Student: How does a binder grip a surface where exposed leucines sit among charged side chains and bare loop backbone?

Tutor: It has to cover the greasy patches while finding partners for the polar groups it buries. Here that surface belongs to a DUF1493 domain-containing protein from Burkholderiaceae. The structures and binding outcomes all come from computation, not measurement.

Student: The target sequence is MDKLWPEVEAFVRKEAGVSARKLITPLTSLEDDLDITGDDAGEFMVRFFEHFRIEVGDYDFNRYFLTEGSGVALLFTMFSKKRRESLKRVPLTVGMLVNAVRLKRWDSSQIELLHDT

The starting binder, a nanobody numbered sequentially along its chain, is QVQLVEYGGGSVQAGGYLRLSCVASGSSLSLYQVGWYRQAPGKERELVASILSSGATAYADSVKGRFTISRDNAKNTVYLQMNSLKPEDTAVYYCAADTRRKDSDAYWGQGTQVTVSS

Here is the predicted structure of the unmutated complex.
């Protein structure tokens, strides 16, 4: 965690355009706090896996991010029961990214369980 | 706008303990996330512990089980309890706070020195 944190933090700041003056912590959520959604989330994760050479493993985009960031599609989902169920995505935090780098493989149960506090 | 001041630094022998305080003025910290950072001579500043407005916490691996971050909103203060101190913990400790929004800039204190002698 300690040696990997600066590398992952720097990656997140660069790829998400986050100011050097903003705090990023292991609890920072990619979607909720950094506005990484839709196609941007897909591209972010592809670059993340490539940069850190992480095996994709059981990574499932739909577990962590809302499907299609399209404004029209998003509006339709806001009026349905599916919208409520899809909004119960597991938050993907920067701490989970660090866990993935440490493991060199996306193993969702280990990544989500190993996140301290 | 919030202003942060750190208190509680000092010298202690290895195995000892210290409690740092981050006291805020100008605004309530209740809506802020707060982090404790440290910088040893010749090293980059590193995150030590963080606490969200919700009370959720996270720690650097090097301090897990030894340090505890907490908040007391009535006193507008965030604490860092440091137990089982090691010489490697010697650094200037800073608190920083922001509102978690992507465009939010952090406020920083001036820092307090912690020295752990063997």
């Amino acid at each position: 965690m300690d040696k990997l944190w600066p590398e992952v933090e720097a990656f997140v700041r660069k790829e998400a355009g986050v100011s050097a003056r903003k705090l990023i912590t292991p609890l920072t959520s990619l979607e909720d706090d950094l506005d990484i959604t839709g196609d941007d989330a897909g591209e972010f994760m592809v670059r993340f896996f490539e940069h850190f050479r992480i095996e994709v493993g059981d990574y499932d985009f739909n577990r962590y991010f809302l499907t299609e960031g399209s404004g029209v599609a998003l509006l339709f989902t806001m009026f349905s029961k599916k919208r409520r169920e899809s909004l119960k995505r597991v938050p993907l935090t920067v701490g989970m990214l660090v866990n993935a780098v440490r493991l060199k493989r996306w193993d969702s149960s280990q990544i989500e369980l190993l996140h301290d506090t | 706008q919030v202003q942060l001041v750190e208190y509680g630094g000092g010298s202690v022998q290895a195995g000892g303990y210290l409690r740092l305080s981050c006291v805020a003025s100008g605004s309530s910290l209740s809506l802020y996330q707060v982090g404790w950072y440290r910088q040893a001579p010749g090293k980059e500043r590193e995150l030590v512990a963080s606490i969200l407005s919700s009370g959720a916490t996270a720690y650097a691996d090097s301090v897990k089980g030894r340090f505890t971050i907490s908040r007391d909103n009535a006193k507008n203060t965030v604490y860092l309890q440091m137990n089982s101190l090691k010489p490697e913990d010697t650094a200037v400790y800073y608190c920083a706070a922001d509102t978690r929004r992507k465009d939010s800039d952090a406020y920083w204190g001036q820092g307090t020195q912690v020295t752990v002698s063997s």

The first round puts glutamine in place of Ala97, aspartate in place of Lys102 and tryptophan in place of Asp105, all in the binder's CDR3 loop. Ala97 grazes target Leu23, Lys102 contacts target Leu34 and the Ala16 backbone, and Asp105 forms a salt bridge with target Arg21. Better binder, worse, or equivalent?

Tutor: Predicted to be worse, with no reliable pose. Losing the salt bridge and reversing a charge could both hurt, but their effects can't be separated.

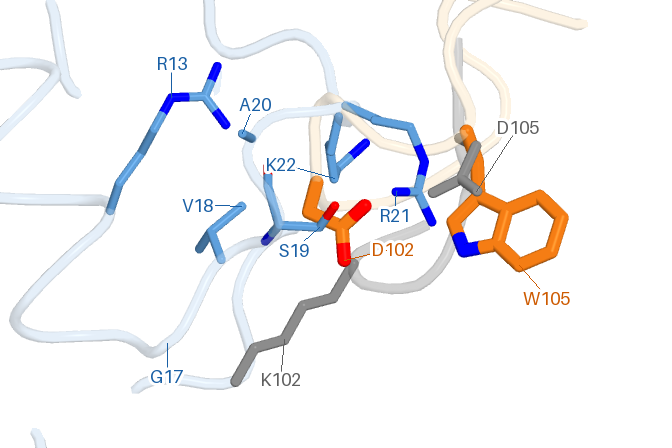
Aspartate at binder 102 and tryptophan at 105, overlaid on the earlier pose near target Arg21 and Lys22, with old side chains gray, new ones orange and target residues blue. These views use one predicted model apiece and draw its polar contacts as dashes; the discussion ignores those that don't recur across predictions.

Student: How would binding shift with aspartate in place of Ser104 and serine in place of Asp105? Ser104 only brushes target Arg21 and Lys22.

Tutor: It would likely weaken, and the docking becomes uncertain. An acid at 104 apparently can't replace the one facing target Arg21.

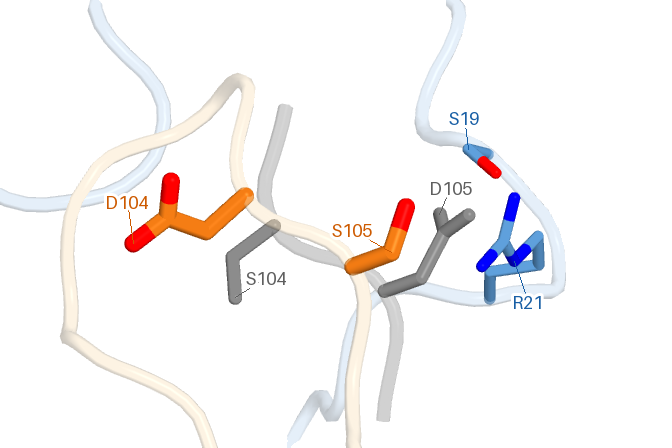
Aspartate at binder 104 and serine at 105, near target Ser19 and Arg21.

Student: Consider arginine in place of Ala56, which skims target Leu27 from CDR2, and glutamate in place of Asp105, the partner of target Arg21. Do they raise, lower or preserve binding?

Tutor: They raise predicted binding, giving a new working design. Arg56 rests against target Leu27, Glu105 keeps the salt bridge, and binder Ser104 gains a hydrogen bond to target Lys22, though binder Leu47 leaves target Trp5. Longer reach at either position may help.

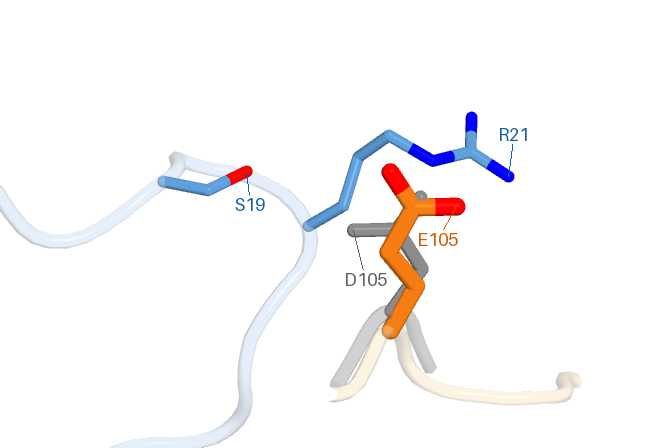
Glutamate at binder 105, beside target Ser19 and Arg21.

Student: In what direction would glutamine in place of Ser50 and arginine in place of Leu52 move binding? These CDR2 residues lie against target Thr25 and Leu27, respectively.

Tutor: Sharply downward in the prediction, with no trustworthy pose. Longer polar side chains probably fit this close, partly greasy contact badly.

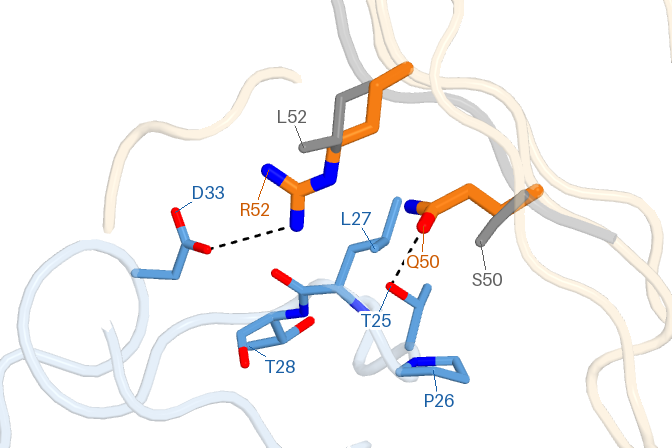
Glutamine at binder 50 and arginine at 52, near target Thr25, Pro26 and Leu27.

Student: Evaluate glycine in place of Ser53, a CDR2 residue with no lasting target contact. Better, worse, or equivalent?

Tutor: A better binder by prediction, so it stays. Gly53 makes no steady contact either, but binder Gln33 now hydrogen-bonds to target Thr25, and binder Lys102 to target Asp33, backbone to backbone. Arg56 loses its hold on target Leu27. Glycine's flexibility may let the loops settle differently.

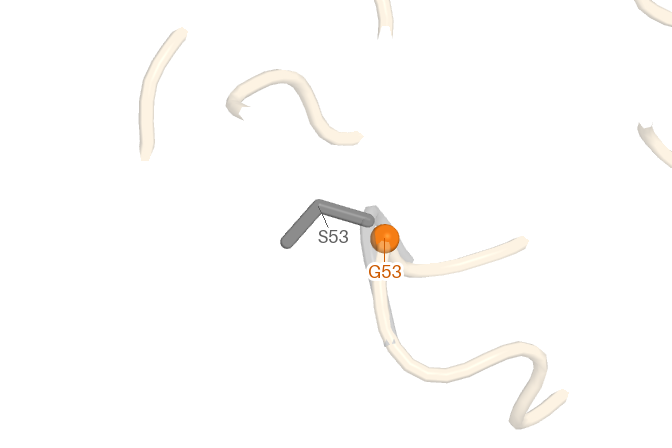
Glycine at binder 53, with no target residue close enough to draw.

Student: How would binding shift with threonine in place of Ser54 and arginine in place of Thr99? Ser54 stands clear of the target, while the Thr99 backbone hydrogen-bonds to target Lys22.

Tutor: It would probably strengthen, and both join the working design. Neither new residue steadily touches the target, so their own contacts don't explain it. Elsewhere, binder Gln33 reaches target Thr28, and binder Lys102 settles against target Val18 and Asp35.

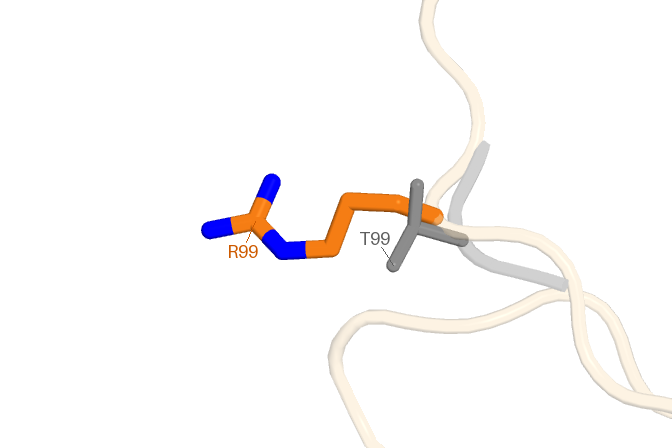
Arginine at binder 99, with no target residue within drawing range.

Student: Consider phenylalanine in place of Arg100 and arginine in place of Lys102. Arg100 forms a salt bridge with target Asp33, and Lys102 contacts target Ala16, Val18 and Asp33 through Asp35. Is binding raised, lowered or preserved?

Tutor: Greatly lowered, the prediction says, and no clear complex emerges. Phenylalanine can't pair with target Asp33, which makes it the likelier cause, since 102 stays positive.

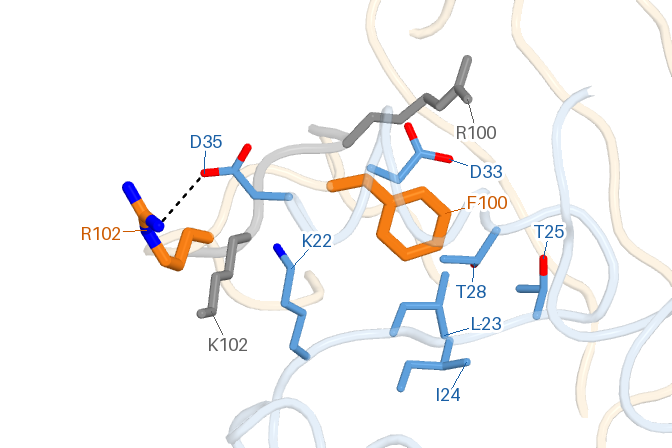
Phenylalanine at binder 100 and arginine at 102, near target Lys22, Asp33 and Asp35.

Student: Which way would binding move with glutamate in place of Asp98, again with arginine in place of Lys102? Asp98 pairs with target Lys22 and touches target Leu23, hydrogen-bonding to its backbone.

Tutor: Far downward, as modelled, without a dependable pose. Both charges are conserved, so geometry is suspect. An extra methylene at 98 could misplace a carboxylate serving both side chain and backbone, though this round doesn't isolate that.

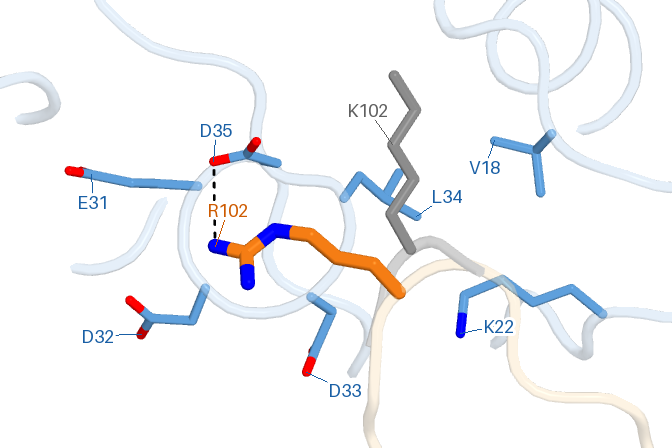
Arginine at binder 102, near target Val18 and Asp33 through Asp35.

Student: Evaluate phenylalanine in place of Ile51, which grazes target Leu27, and tryptophan in place of Ala96, which sits against target Leu23. Better, worse, or equivalent?

Tutor: Predicted to be much worse, with no settled binding mode. The rings may crowd target Leu23 or disturb the nanobody's own core.

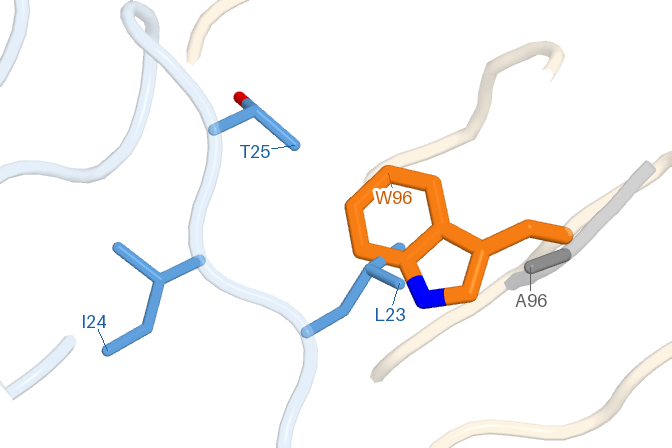
Tryptophan at binder 96, overlaid on the earlier pose beside target Leu23, Ile24 and Thr25.

Student: How would binding shift with arginine in place of Gly35, a CDR1 residue just within reach of target Leu23?

Tutor: It would likely weaken severely, and the pose can't be trusted. Having no side chain, glycine probably leaves room for that leucine, which arginine would fill with bulk and charge.

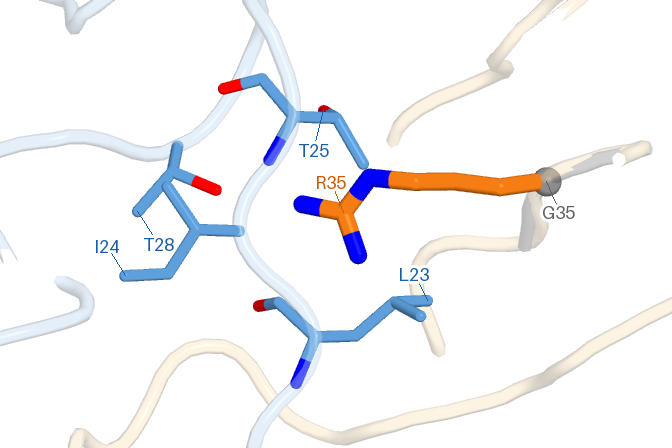
Arginine at binder 35, overlaid on the earlier pose near target Leu23 and Thr25.

Student: Consider valine in place of Gln33, alanine in place of Thr57 and arginine in place of Lys102. Gln33 hydrogen-bonds to target Thr25 and Thr28, Thr57 brushes target Leu27, Asp116 and Thr117, and Lys102 still lies between target Val18 and Asp35. Raised, lowered or preserved?

Tutor: Predicted binding rises, and all three carry forward. Val33 and Ala57 touch the target only lightly. Arg102 keeps lysine's contacts and adds a hydrogen bond to the target Leu34 backbone, as suits its broad guanidinium group. Binder Leu47 regains target Trp5, and binder Asp61 pairs with the target's own Arg102. No substitution earns sole credit, but arginine is evidently tolerated, pointing to its companions in the earlier losses.

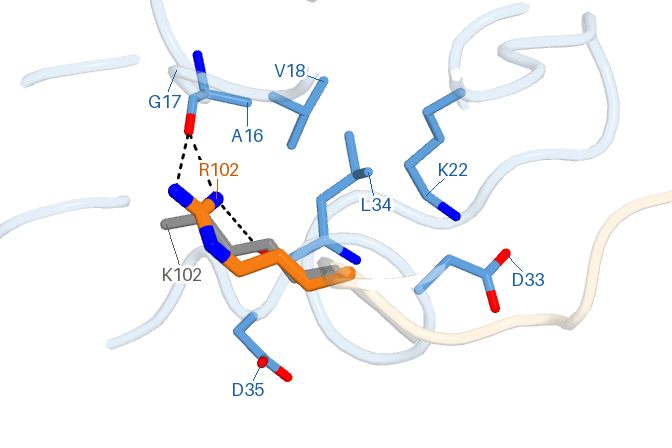
Arginine at binder 102, among target Ala16, Val18, Asp33, Leu34 and Asp35.

Student: In what direction would tyrosine in place of Asp98, the partner of target Lys22 and Leu23, move binding?

Tutor: Steeply downward in the prediction, leaving no convincing pose. Taken with the glutamate result, this suggests the spot needs both negative charge and short reach.

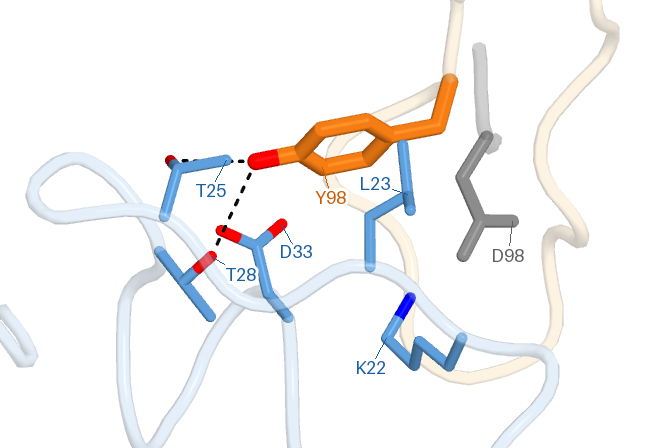
Tyrosine at binder 98, near target Lys22 and Leu23.

Student: Evaluate lysine in place of Arg56, which by now touches target Leu27, hydrogen-bonds to target His115 and pairs with target Asp116. Better, worse, or equivalent?

Tutor: About equivalent by prediction, so the working design keeps arginine. Lysine holds only the Leu27 contact, and binder Lys64 leaves target Thr117. Those exposed polar links may be worth little.

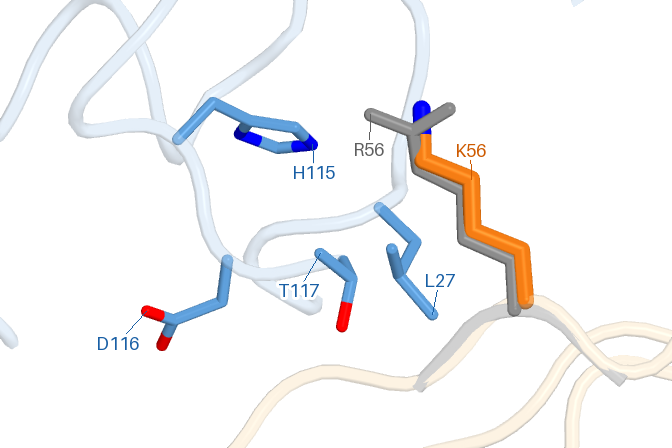
Lysine at binder 56, near target Leu27, His115 and Asp116.

Student: How would binding shift with tyrosine in place of Val33 and isoleucine in place of Arg102? Val33 skims target Leu23 and Thr25, while Arg102 hydrogen-bonds to the target backbone at Ala16, Asp33 and Leu34.

Tutor: It would likely weaken greatly, with no credible docking. Isoleucine's side chain can't donate hydrogen bonds, and tyrosine may be too bulky.

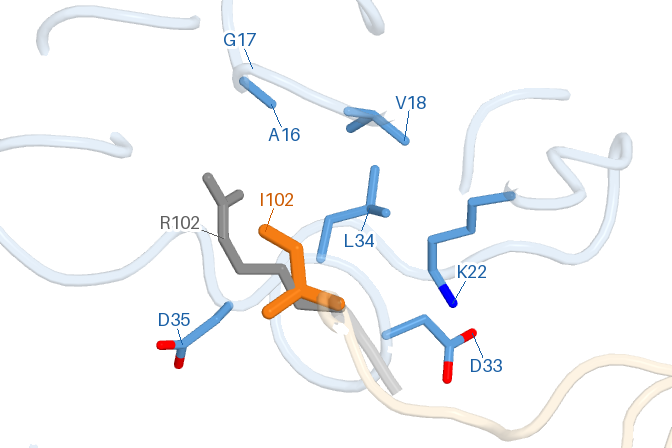
Isoleucine at binder 102, near target Ala16, Val18 and Leu34.

Student: Consider aspartate in place of Arg102 alone, at that same spot. Does it raise, lower or preserve binding?

Tutor: It lowers predicted binding greatly. A pose survives, but Asp102 keeps none of arginine's contacts, making only a backbone hydrogen bond to target Lys22. Binder Arg101 shifts to target Asp32, and binder Ser104 and Glu105 lose hydrogen bonds. Backbone carbonyls and nearby target aspartates probably repel the acid.

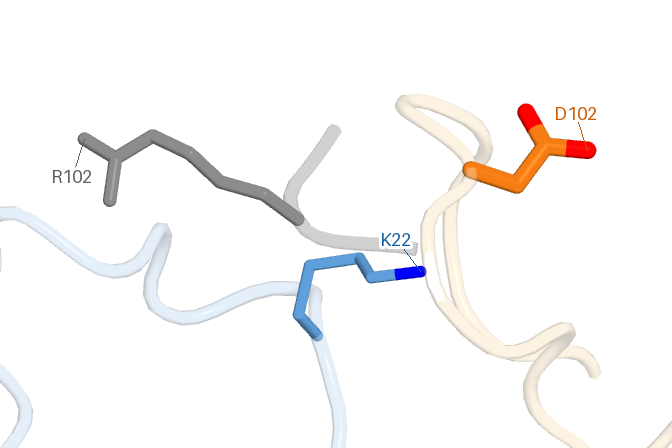
Aspartate at binder 102 near target Lys22, with the old binder overlaid on the new pose.

Student: Which way would binding move with tryptophan in place of both Arg101 and Arg102? The Arg101 backbone hydrogen-bonds to target Lys22, and Arg102 reaches between target Val18 and Asp35.

Tutor: Far downward, as computed, with the pose unresolved. Rigid, uncharged rings seem poor replacements for flexible cations beside this acidic stretch.

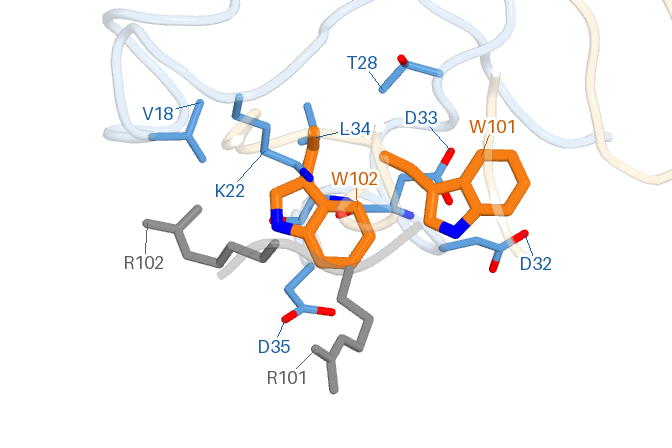
Tryptophans at binder 101 and 102, overlaid on the earlier pose near target Lys22 and Asp32 through Asp35.

Student: Evaluate phenylalanine in place of Leu52, which meets target Leu27, and glutamine in place of Arg100, which pairs with target Asp33. Better, worse, or equivalent?

Tutor: Predicted to be much worse, again without a reliable complex. The lost salt bridge or the larger ring could be responsible, as neither position is ever changed alone.

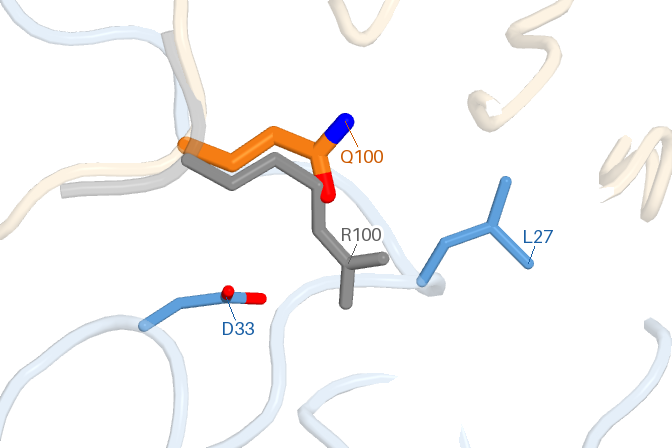
Glutamine at binder 100, overlaid on the earlier pose near target Leu27 and Asp33.

Student: Which design comes out best overall?

Tutor: The working design from round eleven, which has a confidently modelled interface and far better predicted binding than the start. Its sequence is QVQLVEYGGGSVQAGGYLRLSCVASGSSLSLYVVGWYRQAPGKERELVASILGTGRAAYADSVKGRFTISRDNAKNTVYLQMNSLKPEDTAVYYCAADRRRRDSEAYWGQGTQVTVSS

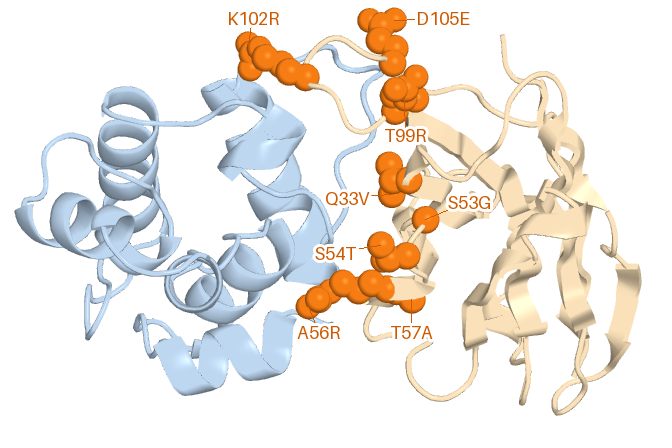
The final complex, with the target pale blue, the binder pale orange and side chains that differ from the start as orange spheres.

Student: So what does this target want from a binder?

Tutor: The predictions favor a snug fit around target Leu23, with binder Gly35 and Ala96 kept small and Tyr37, Ala106 and Trp108 alongside. Binder Leu47, Ser50, Leu52 and Ala58 cover target Thr25 through Leu27, while framework Asp61 and Ser62 hold the target's N-terminus.

In CDR3, they favor a short acid at 98 for target Lys22 and Leu23, arginine at 100 for target Asp33, and an acid at 105 for target Arg21. Position 102 suits a long, positive hydrogen-bond donor that can reach the target backbone. Position 56 accepts arginine or lysine, and changes just outside the interface, such as glycine at 53, can help.

They disfavor bulk near target Leu23, replacing Asp98, and an acid at binder 102. Variants that remove the charge at 100, 102 or 105 also fare poorly, though always alongside other substitutions.